# A nanobody at the surface of ribonuclease VapC

How does a protein grip a surface where greasy side chains lie among charges of both signs? Covering nonpolar atoms is favorable, but burying a charge without a partner is costly. That is the problem posed by this helical site on the bacterial ribonuclease VapC, and our binder is a nanobody. None of these designs has been made or assayed, so every structure and binding effect is a prediction.

The target sequence: MLIDTDVLIWHLRGNARAEGVIERGATKAISVVTYMEIAQGLRNKEEARRWQSLLANFDISVLQIEERVSSKAMFWMDEFALSHGLEIPDALIAATAETHGLVLLTGNSSDYRFLPGLTIKPFKP

The starting nanobody: QVQLVESGGGLVQAGGSLRLSCAASGSLSRYDPMGWYRQAPGKQRELVAAIARNGRATYADSVKGRFTLSRDNAKNTVYLQMNSLKPEDTAVYYCNVEFISPYWGQGTQVTVSS

Modelled complex:
């Protein structure tokens, strides 16, 4: 499964449902966009330590933006930016999930549900 | 580091209006929602409203339709417009930024007299 940024933020805040879903999940991955979004939000060394520990403890893979990912995201921006307000980070995260055949775990299902070919697992905190 | 500066509290009669503001300094990500909590004497601090950077807001059921939260991203400032105030809205109102660690303002007193 590909884990959306908001689910990881809930986990880092100590949310029990996020901890359970991530702990029980099989093969876990994130987009490099998610990695950078969390890194940008870190405020001190303790938060950085917690972030790195989460990645290591759950063996979370970081998926890069390869050409097929950026191409899919570009196509979706053309189709959905004006009609649905699709934002660049969400397009890249969703394109990563779609091109790798991964289920997207997110608490923001409404940001993604209009994207064709994307499988969403909703998260409730 | 995030620093929060609150203003706009005070005394008002029931049915009146107040506008709270909170200015944040420091870097904010699109996952750093800003919002307001309140705490009345002898009660737990409770969420009033929160707004994401993209303008999506959520409200406690007790304030829906009366309070409006808005955000000025250029100034990193949120505004809580409080209309149709009731005595039960009396509390200290705290500005909040939530990411991994919550940050709190100093609080501003709102008192609604009957």
């Amino acid at each position: 499964m590909l884990i959306d940024t908001d689910v990881l933020i809930w986990h880092l805040r100590g949310n029990a449902r996020a901890e359970g879903v991530i702990e029980r999940g099989a093969t876990k991955a994130i987009s490099v966009v998610t990695y950078m979004e969390i890194a940008q939000g870190l405020r001190n060394k303790e938060e950085a330590r917690r972030w790195q520990s989460l990645l290591a403890n759950f063996d979370i893979s970081v998926l890069q933006i390869e050409e097929r990912v950026s191409s899919k995201a570009m196509f979706w921006m053309d189709e959905f930016a004006l009609s649905h307000g699709l934002e660049i980070p969400d397009a890249l995260i969703a394109a990563t999930a779609e091109t790798h055949g991964l289920v997207l775990l997110t608490g923001n299902s409404s940001d993604y549900r209009f994207l064709p070919g994307l499988t969403i697992k909703p998260f409730k905190p | 580091q995030v620093q929060l500066v609150e203003s706009g509290g005070g005394l008002v009669q029931a049915g009146g209006s107040l506008r709270l503001s909170c200015a944040a300094s420091g870097s904010l990500s699109r996952y750093d929602p800003m919002g307001w909590y309140r705490q009345a004497p002898g009660k737990q601090r409770e969420l009033v409203a929160a707004i994401a950077r993209n303008g999506r807001a959520t409200y406690a059921d007790s304030v829906k339709g009366r309070f409006t939260l808005s955000r000025d991203n250029a100034k990193n400032t949120v505004y809580l417009q409080m209309n149709s105030l009731k005595p039960e809205d009396t509390a200290v109102y705290y500005c909040n930024v939530e990411f991994i660690s919550p940050y709190w303002g100093q609080g501003t007193q709102v008192t609604v007299s009957s």

Numbering runs sequentially along each chain, without an antibody scheme. Each mutant is compared with the best design so far, which we call the template.

## CDR3 and the patch around the target's Ile9

We begin with binder Ser101 to Asn. The serine hydrogen-bonds to the target's Glu47. Predicted binding is essentially unchanged. Asparagine keeps that bond, and binder Phe99 picks up the target's Ile38. Either small polar group seems adequate, and the template stays.

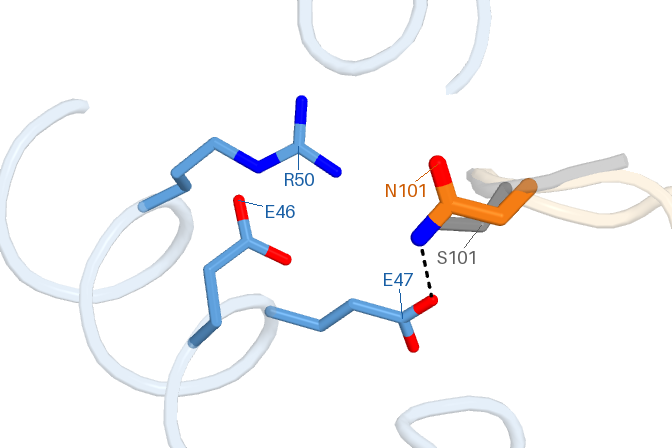
Ser101 to Asn beside Glu46, Glu47 and Arg50, with the old side chain gray, the new one orange and target residues blue. These views use one predicted model apiece and draw its polar contacts as dashes; a bond that most other predictions lack is treated as absent in the text.

Next is Phe99 to Leu. The ring rests on the target's Ile9 and Gly41, while its backbone bonds to Arg13. This mutant comes out behind in the prediction, with no reliable placement on the target. Leucine probably cannot cover the patch as a broad ring does.

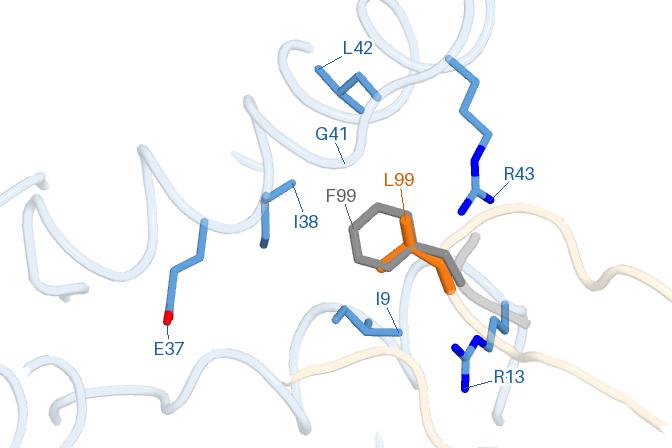
Phe99 to Leu among the target's Ile9, Arg13, Ile38 and Gly41.

In CDR1, binder Tyr31 lies against the target's Thr5, Ile9 and Glu37, and hydrogen-bonds to that glutamate. Tyr31 to Leu is expected to enhance affinity, and becomes the template. The leucine makes no lasting contact, but the nanobody shifts. Its Leu28 reaches the target's Gln40 and Gly41, and its Arg30 pairs with Asp4 while leaving Pro89. Binder Asp32 loses its salt bridge to the target's Arg43. The benefit may lie in this new seating.

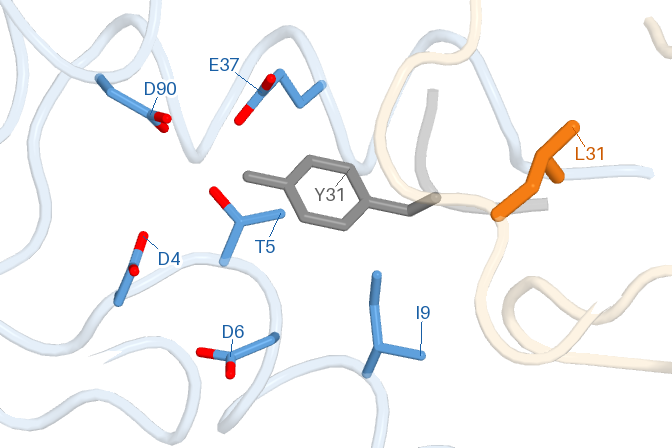
Tyr31 to Leu near the target's Thr5, Ile9 and Glu37.

## The target's Arg43 and Gln40, and the CDR2 edge

Now take binder Tyr103 to Asn, replacing a ring that leans on the target's Arg43. Predicted affinity is far lower, and the model finds no convincing complex. This particular template may depend on that contact.

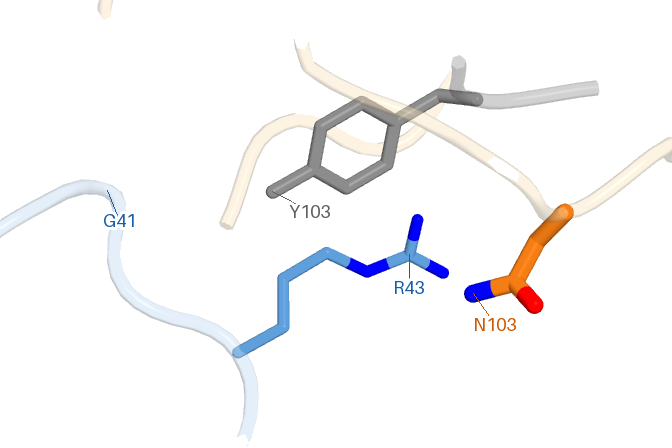
Tyr103 to Asn, overlaid on the template's pose, beside the target's Gly41 and Arg43.

Binder Ser27 only grazes the target's Gln40. With Ser27 to Leu, predicted binding holds about level. The leucine meets the target's Glu37, and binder Val2, Leu31 and Arg53 gain contacts, but Leu28 leaves the target's Gln40 and Gly41, and Arg30 leaves Thr5. Gains and losses appear to cancel, so we keep serine.

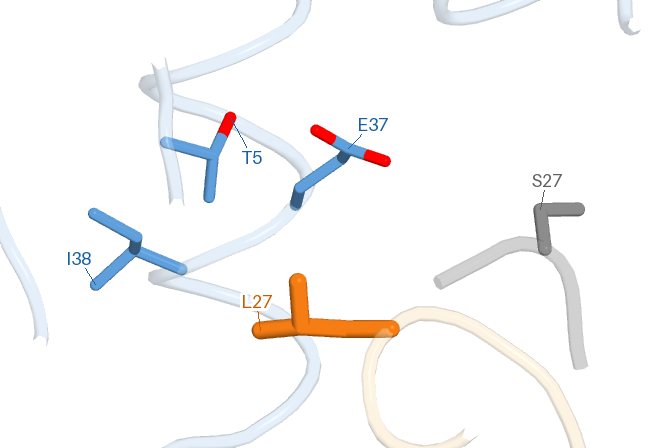
Ser27 to Leu near the target's Thr5, Glu37 and Ile38, with the old binder overlaid on the new pose.

We return to the ring on the target's Arg43 with Tyr103 to Trp. The prediction scarcely moves. Tryptophan lies on the same arginine, its extra area apparently adding nothing, and tyrosine stays.

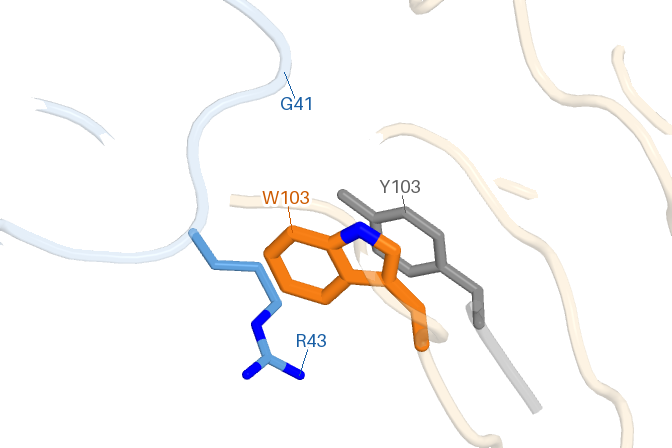
Tyr103 to Trp beside the target's Gly41 and Arg43.

In CDR2, Arg53 to Leu replaces a side chain that just brushes the target's Glu87. Predicted binding is reduced. Leucine does find the target's Ile9 and Trp10, but the pose moves, costing binder Leu28 its contacts and Arg30 its bridge to the target's Asp4. The new packing seems not to repay those losses.

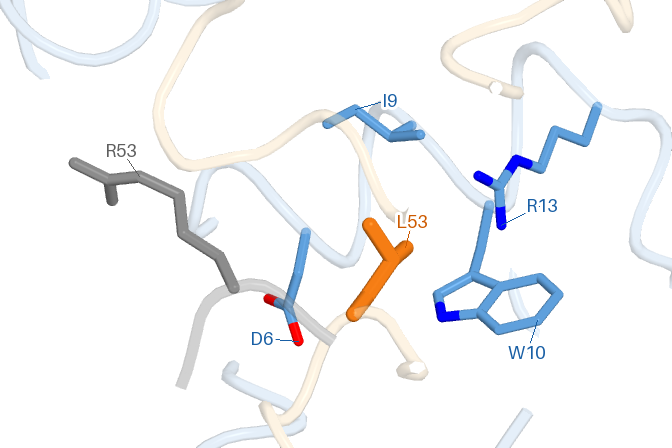
Arg53 to Leu near the target's Ile9, Trp10 and Arg13, with the old binder overlaid on the new pose.

## CDR1, the acidic cluster and the target's Glu37

The next mutant combines Ser29 to Asn, Asp32 to Glu and Ile100 to Ser. In the template, Ser29 hydrogen-bonds to the target's Glu37, the backbone of Asp32 bonds to Arg13, and Ile100 sits against Leu12 and Glu47. The trio falls far behind in the prediction, without a dependable pose. Losing nonpolar bulk at 100 is a plausible cause, but we cannot separate the three.

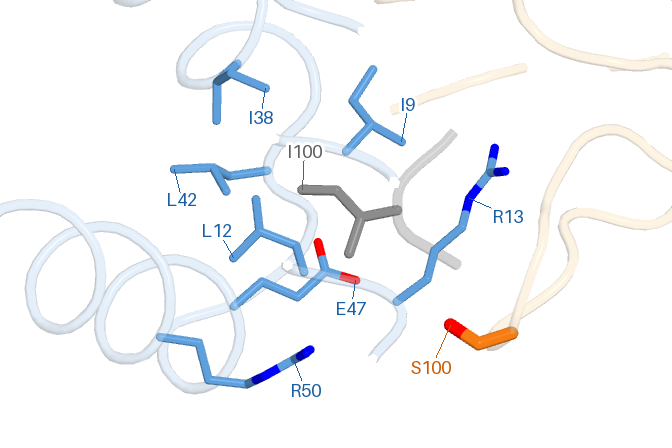
Ile100 to Ser, overlaid on the template's pose, near the target's Leu12 and Glu47.

Consider Leu28 to Tyr together with Arg30 to Lys. The leucine touches the target's Gln40 and Gly41. The arginine forms salt bridges with Asp4, Glu37 and Asp90, and lies along Thr5 and Ile9. This pair comes out ahead in the prediction and is carried forward.

Tyr28 now covers the target's Thr5, Ile9 and Glu37, while Lys30 pairs with Asp90 and Asp111. New hydrogen bonds join binder Gln1 to the target's Gln40, binder Arg53 to Asn108, and the backbone of binder Glu98 to Arg13. The two mutations may divide the labor, a ring for packing and an amine for the acids, though neither is tried alone.

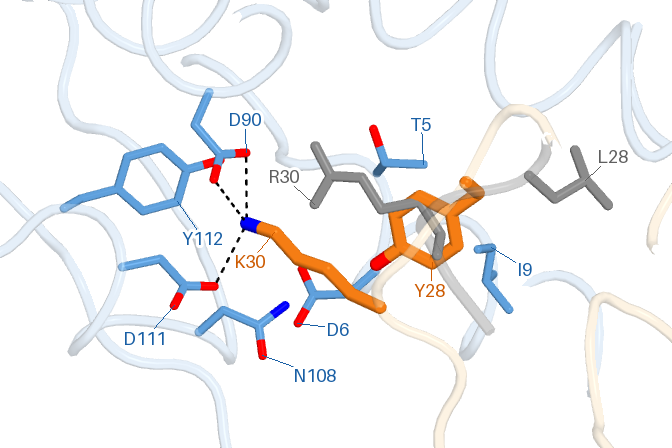
Leu28 to Tyr and Arg30 to Lys by the target's Thr5, Ile9, Asp90 and Asp111.

On this template we make Ser27 to Leu, Ser29 to Thr and Leu31 to Phe. Ser27 now hydrogen-bonds to the target's Gln40 and the backbone of Glu37, Ser29 is at the fringe of Glu87, and Leu31 has no regular partner. Predicted affinity is higher, and all three enter the template. Leu27 nestles against the target's Met36 and Glu37, with its backbone bonded to Gln40. Thr29 and Phe31 hold no persistent contact, so any contribution from them may come through loop shape.

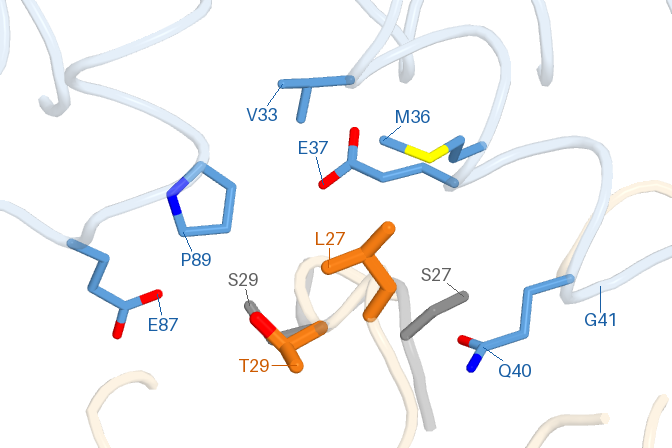
Ser27 to Leu and Ser29 to Thr near the target's Met36, Glu37, Gln40 and Glu87.

Leu27 to Ser reverses just the mutation lying on the target's Met36 and Glu37. Predicted binding is much the same. Serine gives up the packing but hydrogen-bonds to the target's Gln40. Leucine stays, yet it cannot alone explain the preceding gain.

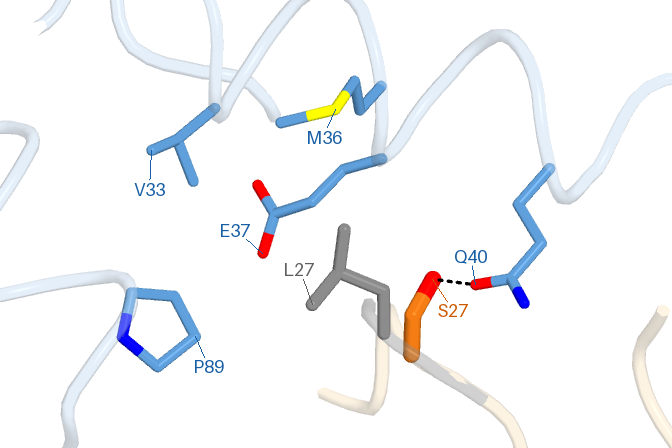
Leu27 to Ser beside the target's Met36, Glu37 and Gln40.

## CDR3 and the target's Gly41 to Arg43

Now we pair Ile100 to Val with Tyr103 to Trp. The isoleucine contacts the target's Leu12 and Glu47, and the tyrosine rests on Arg43 while bonding to the backbone of Gly41. The mutant is predicted to be about even with the template, which we retain. Valine keeps both partners, tryptophan lies on the target's Gly41 and Arg43, and binder Arg53 loses its bond to Asn108. These conservative swaps seem to preserve the essential packing.

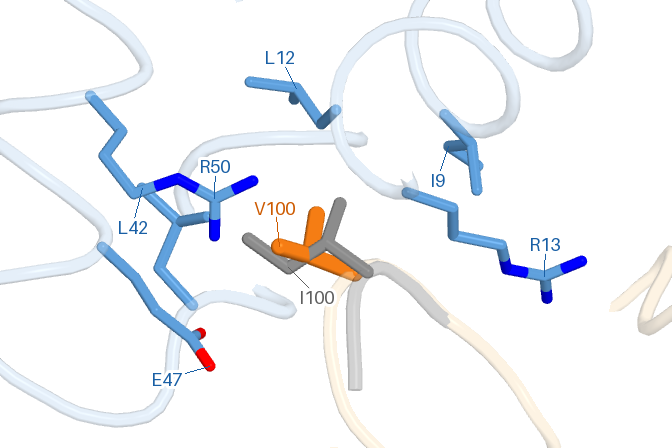
Ile100 to Val near the target's Leu12 and Glu47.

Tyr103 to Asn comes up again, removing the ring from the target's Arg43 and the hydroxyl from Gly41. This time predicted binding is improved, and the mutant becomes the template. Asparagine hardly reaches the arginine, but binder Gln1 gains a backbone-to-backbone hydrogen bond with the target's Leu42. Perhaps the remodelled CDR1 makes the ring dispensable, and removing it lets the N-terminus settle closer. The same mutation can have opposite effects in different templates.

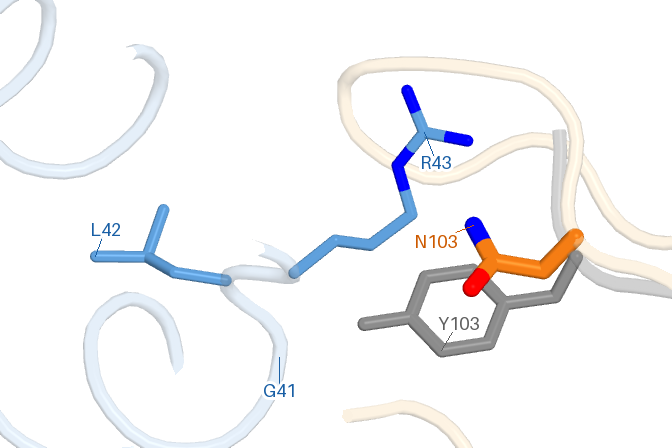
Tyr103 to Asn beside the target's Gly41, Leu42 and Arg43.

## The target's Arg13, Asp111 and Met36

Next come Asp32 to Glu and Arg53 to Glu. The aspartate's backbone bonds to the target's Arg13, while the arginine bonds to Asn108 and forms a salt bridge with Asp111. The pair is expected to reduce affinity sharply, and no trustworthy pose emerges. A negative charge facing the target's Asp111 could well be repelled, although Glu32 also appears in an earlier mutant that fares as poorly.

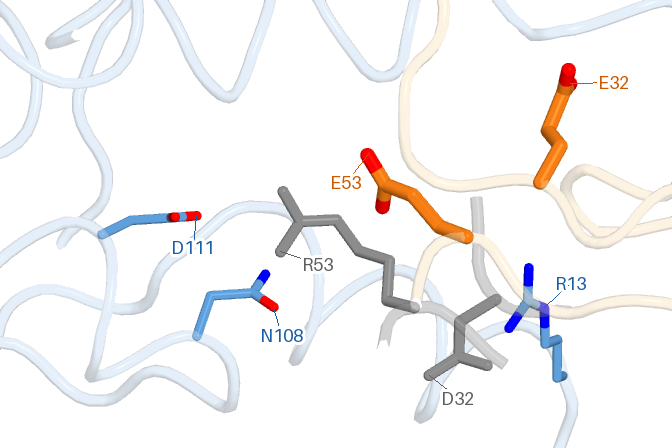
Arg53 to Glu and Asp32 to Glu with the target's Arg13, Asn108 and Asp111.

Another mutant joins Leu27 to Ile, Arg53 to Tyr and Ile100 to Asn. The old residues contact, respectively, the target's Met36, Glu37 and Gln40; its Asn108 and Asp111; and its Ile9, Leu12 and Glu47. Predicted affinity drops steeply, and the placement is uncertain. Removing a positive charge and putting an amide on a greasy patch could both hurt, and the branching at 27 may contribute.

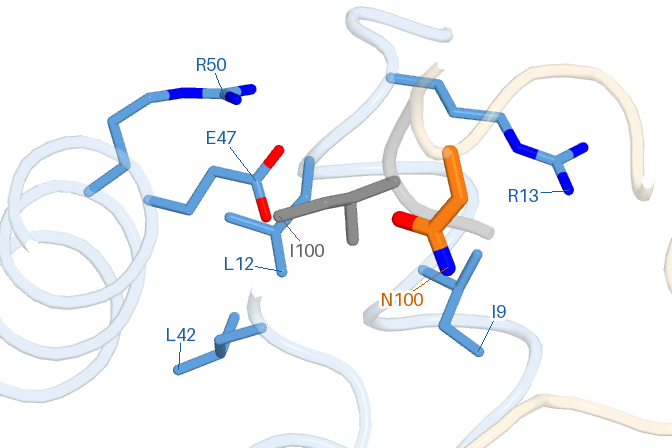
Ile100 to Asn, overlaid on the template's pose, near the target's Ile9, Leu12 and Glu47.

Leu27 to Ala trims the side chain that meets the target's Met36 and Glu37. It comes out far behind in the prediction, with no well-defined complex. Alanine offers neither leucine's packing nor serine's hydroxyl, which may explain why it fares worse than both.

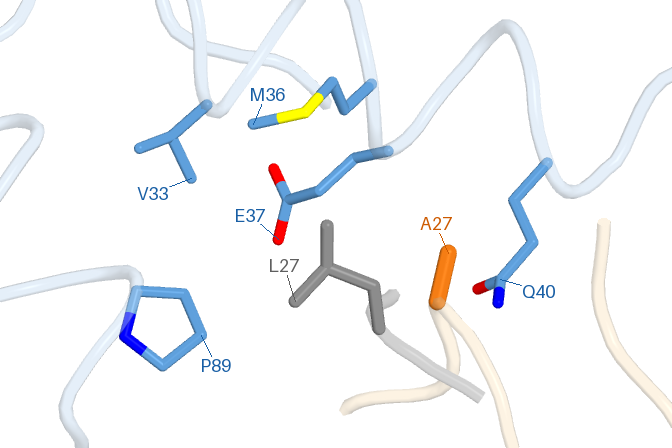
Leu27 to Ala, overlaid on the template's pose, beside the target's Met36, Glu37 and Gln40.

## The interface as a whole

The best design is the last template, carrying Leu27, Tyr28, Thr29, Lys30, Phe31 and Asn103. It comes out far ahead of the start in the prediction, with a confidently modelled interface.

Its sequence: QVQLVESGGGLVQAGGSLRLSCAASGLYTKFDPMGWYRQAPGKQRELVAAIARNGRATYADSVKGRFTLSRDNAKNTVYLQMNSLKPEDTAVYYCNVEFISPNWGQGTQVTVSS

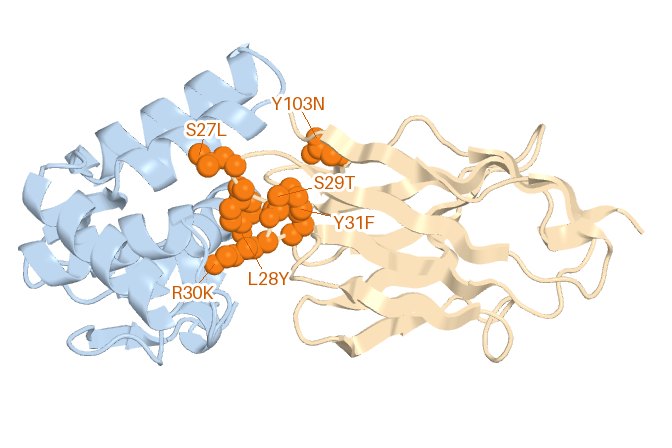
The final complex, with the target pale blue, the binder pale orange and side chains that differ from the start as orange spheres.

What does this target want? The predictions favor nonpolar cover around its Ile9: an aromatic ring at binder position 99, tyrosine at 28, and isoleucine or valine at 100, reaching the target's Leu12. They favor positive charges at binder positions 30 and 53, facing the target's Asp90 and Asp111. Position 27 can either pack with leucine or hydrogen-bond with serine, and 101 suits a small polar partner for the target's Glu47. Backbone bonds from binder residues 32, 98 and 99 to the target's Arg13, and from binder Gln1 to Gln40 and Leu42, complete the modelled grip. Asparagine at 103 is favored only in the later template.

The predictions argue against leucine at 99 or 53 and alanine at 27. They also caution against polar residues at 100 and glutamate at 32 or 53, though these appear only in combined mutants.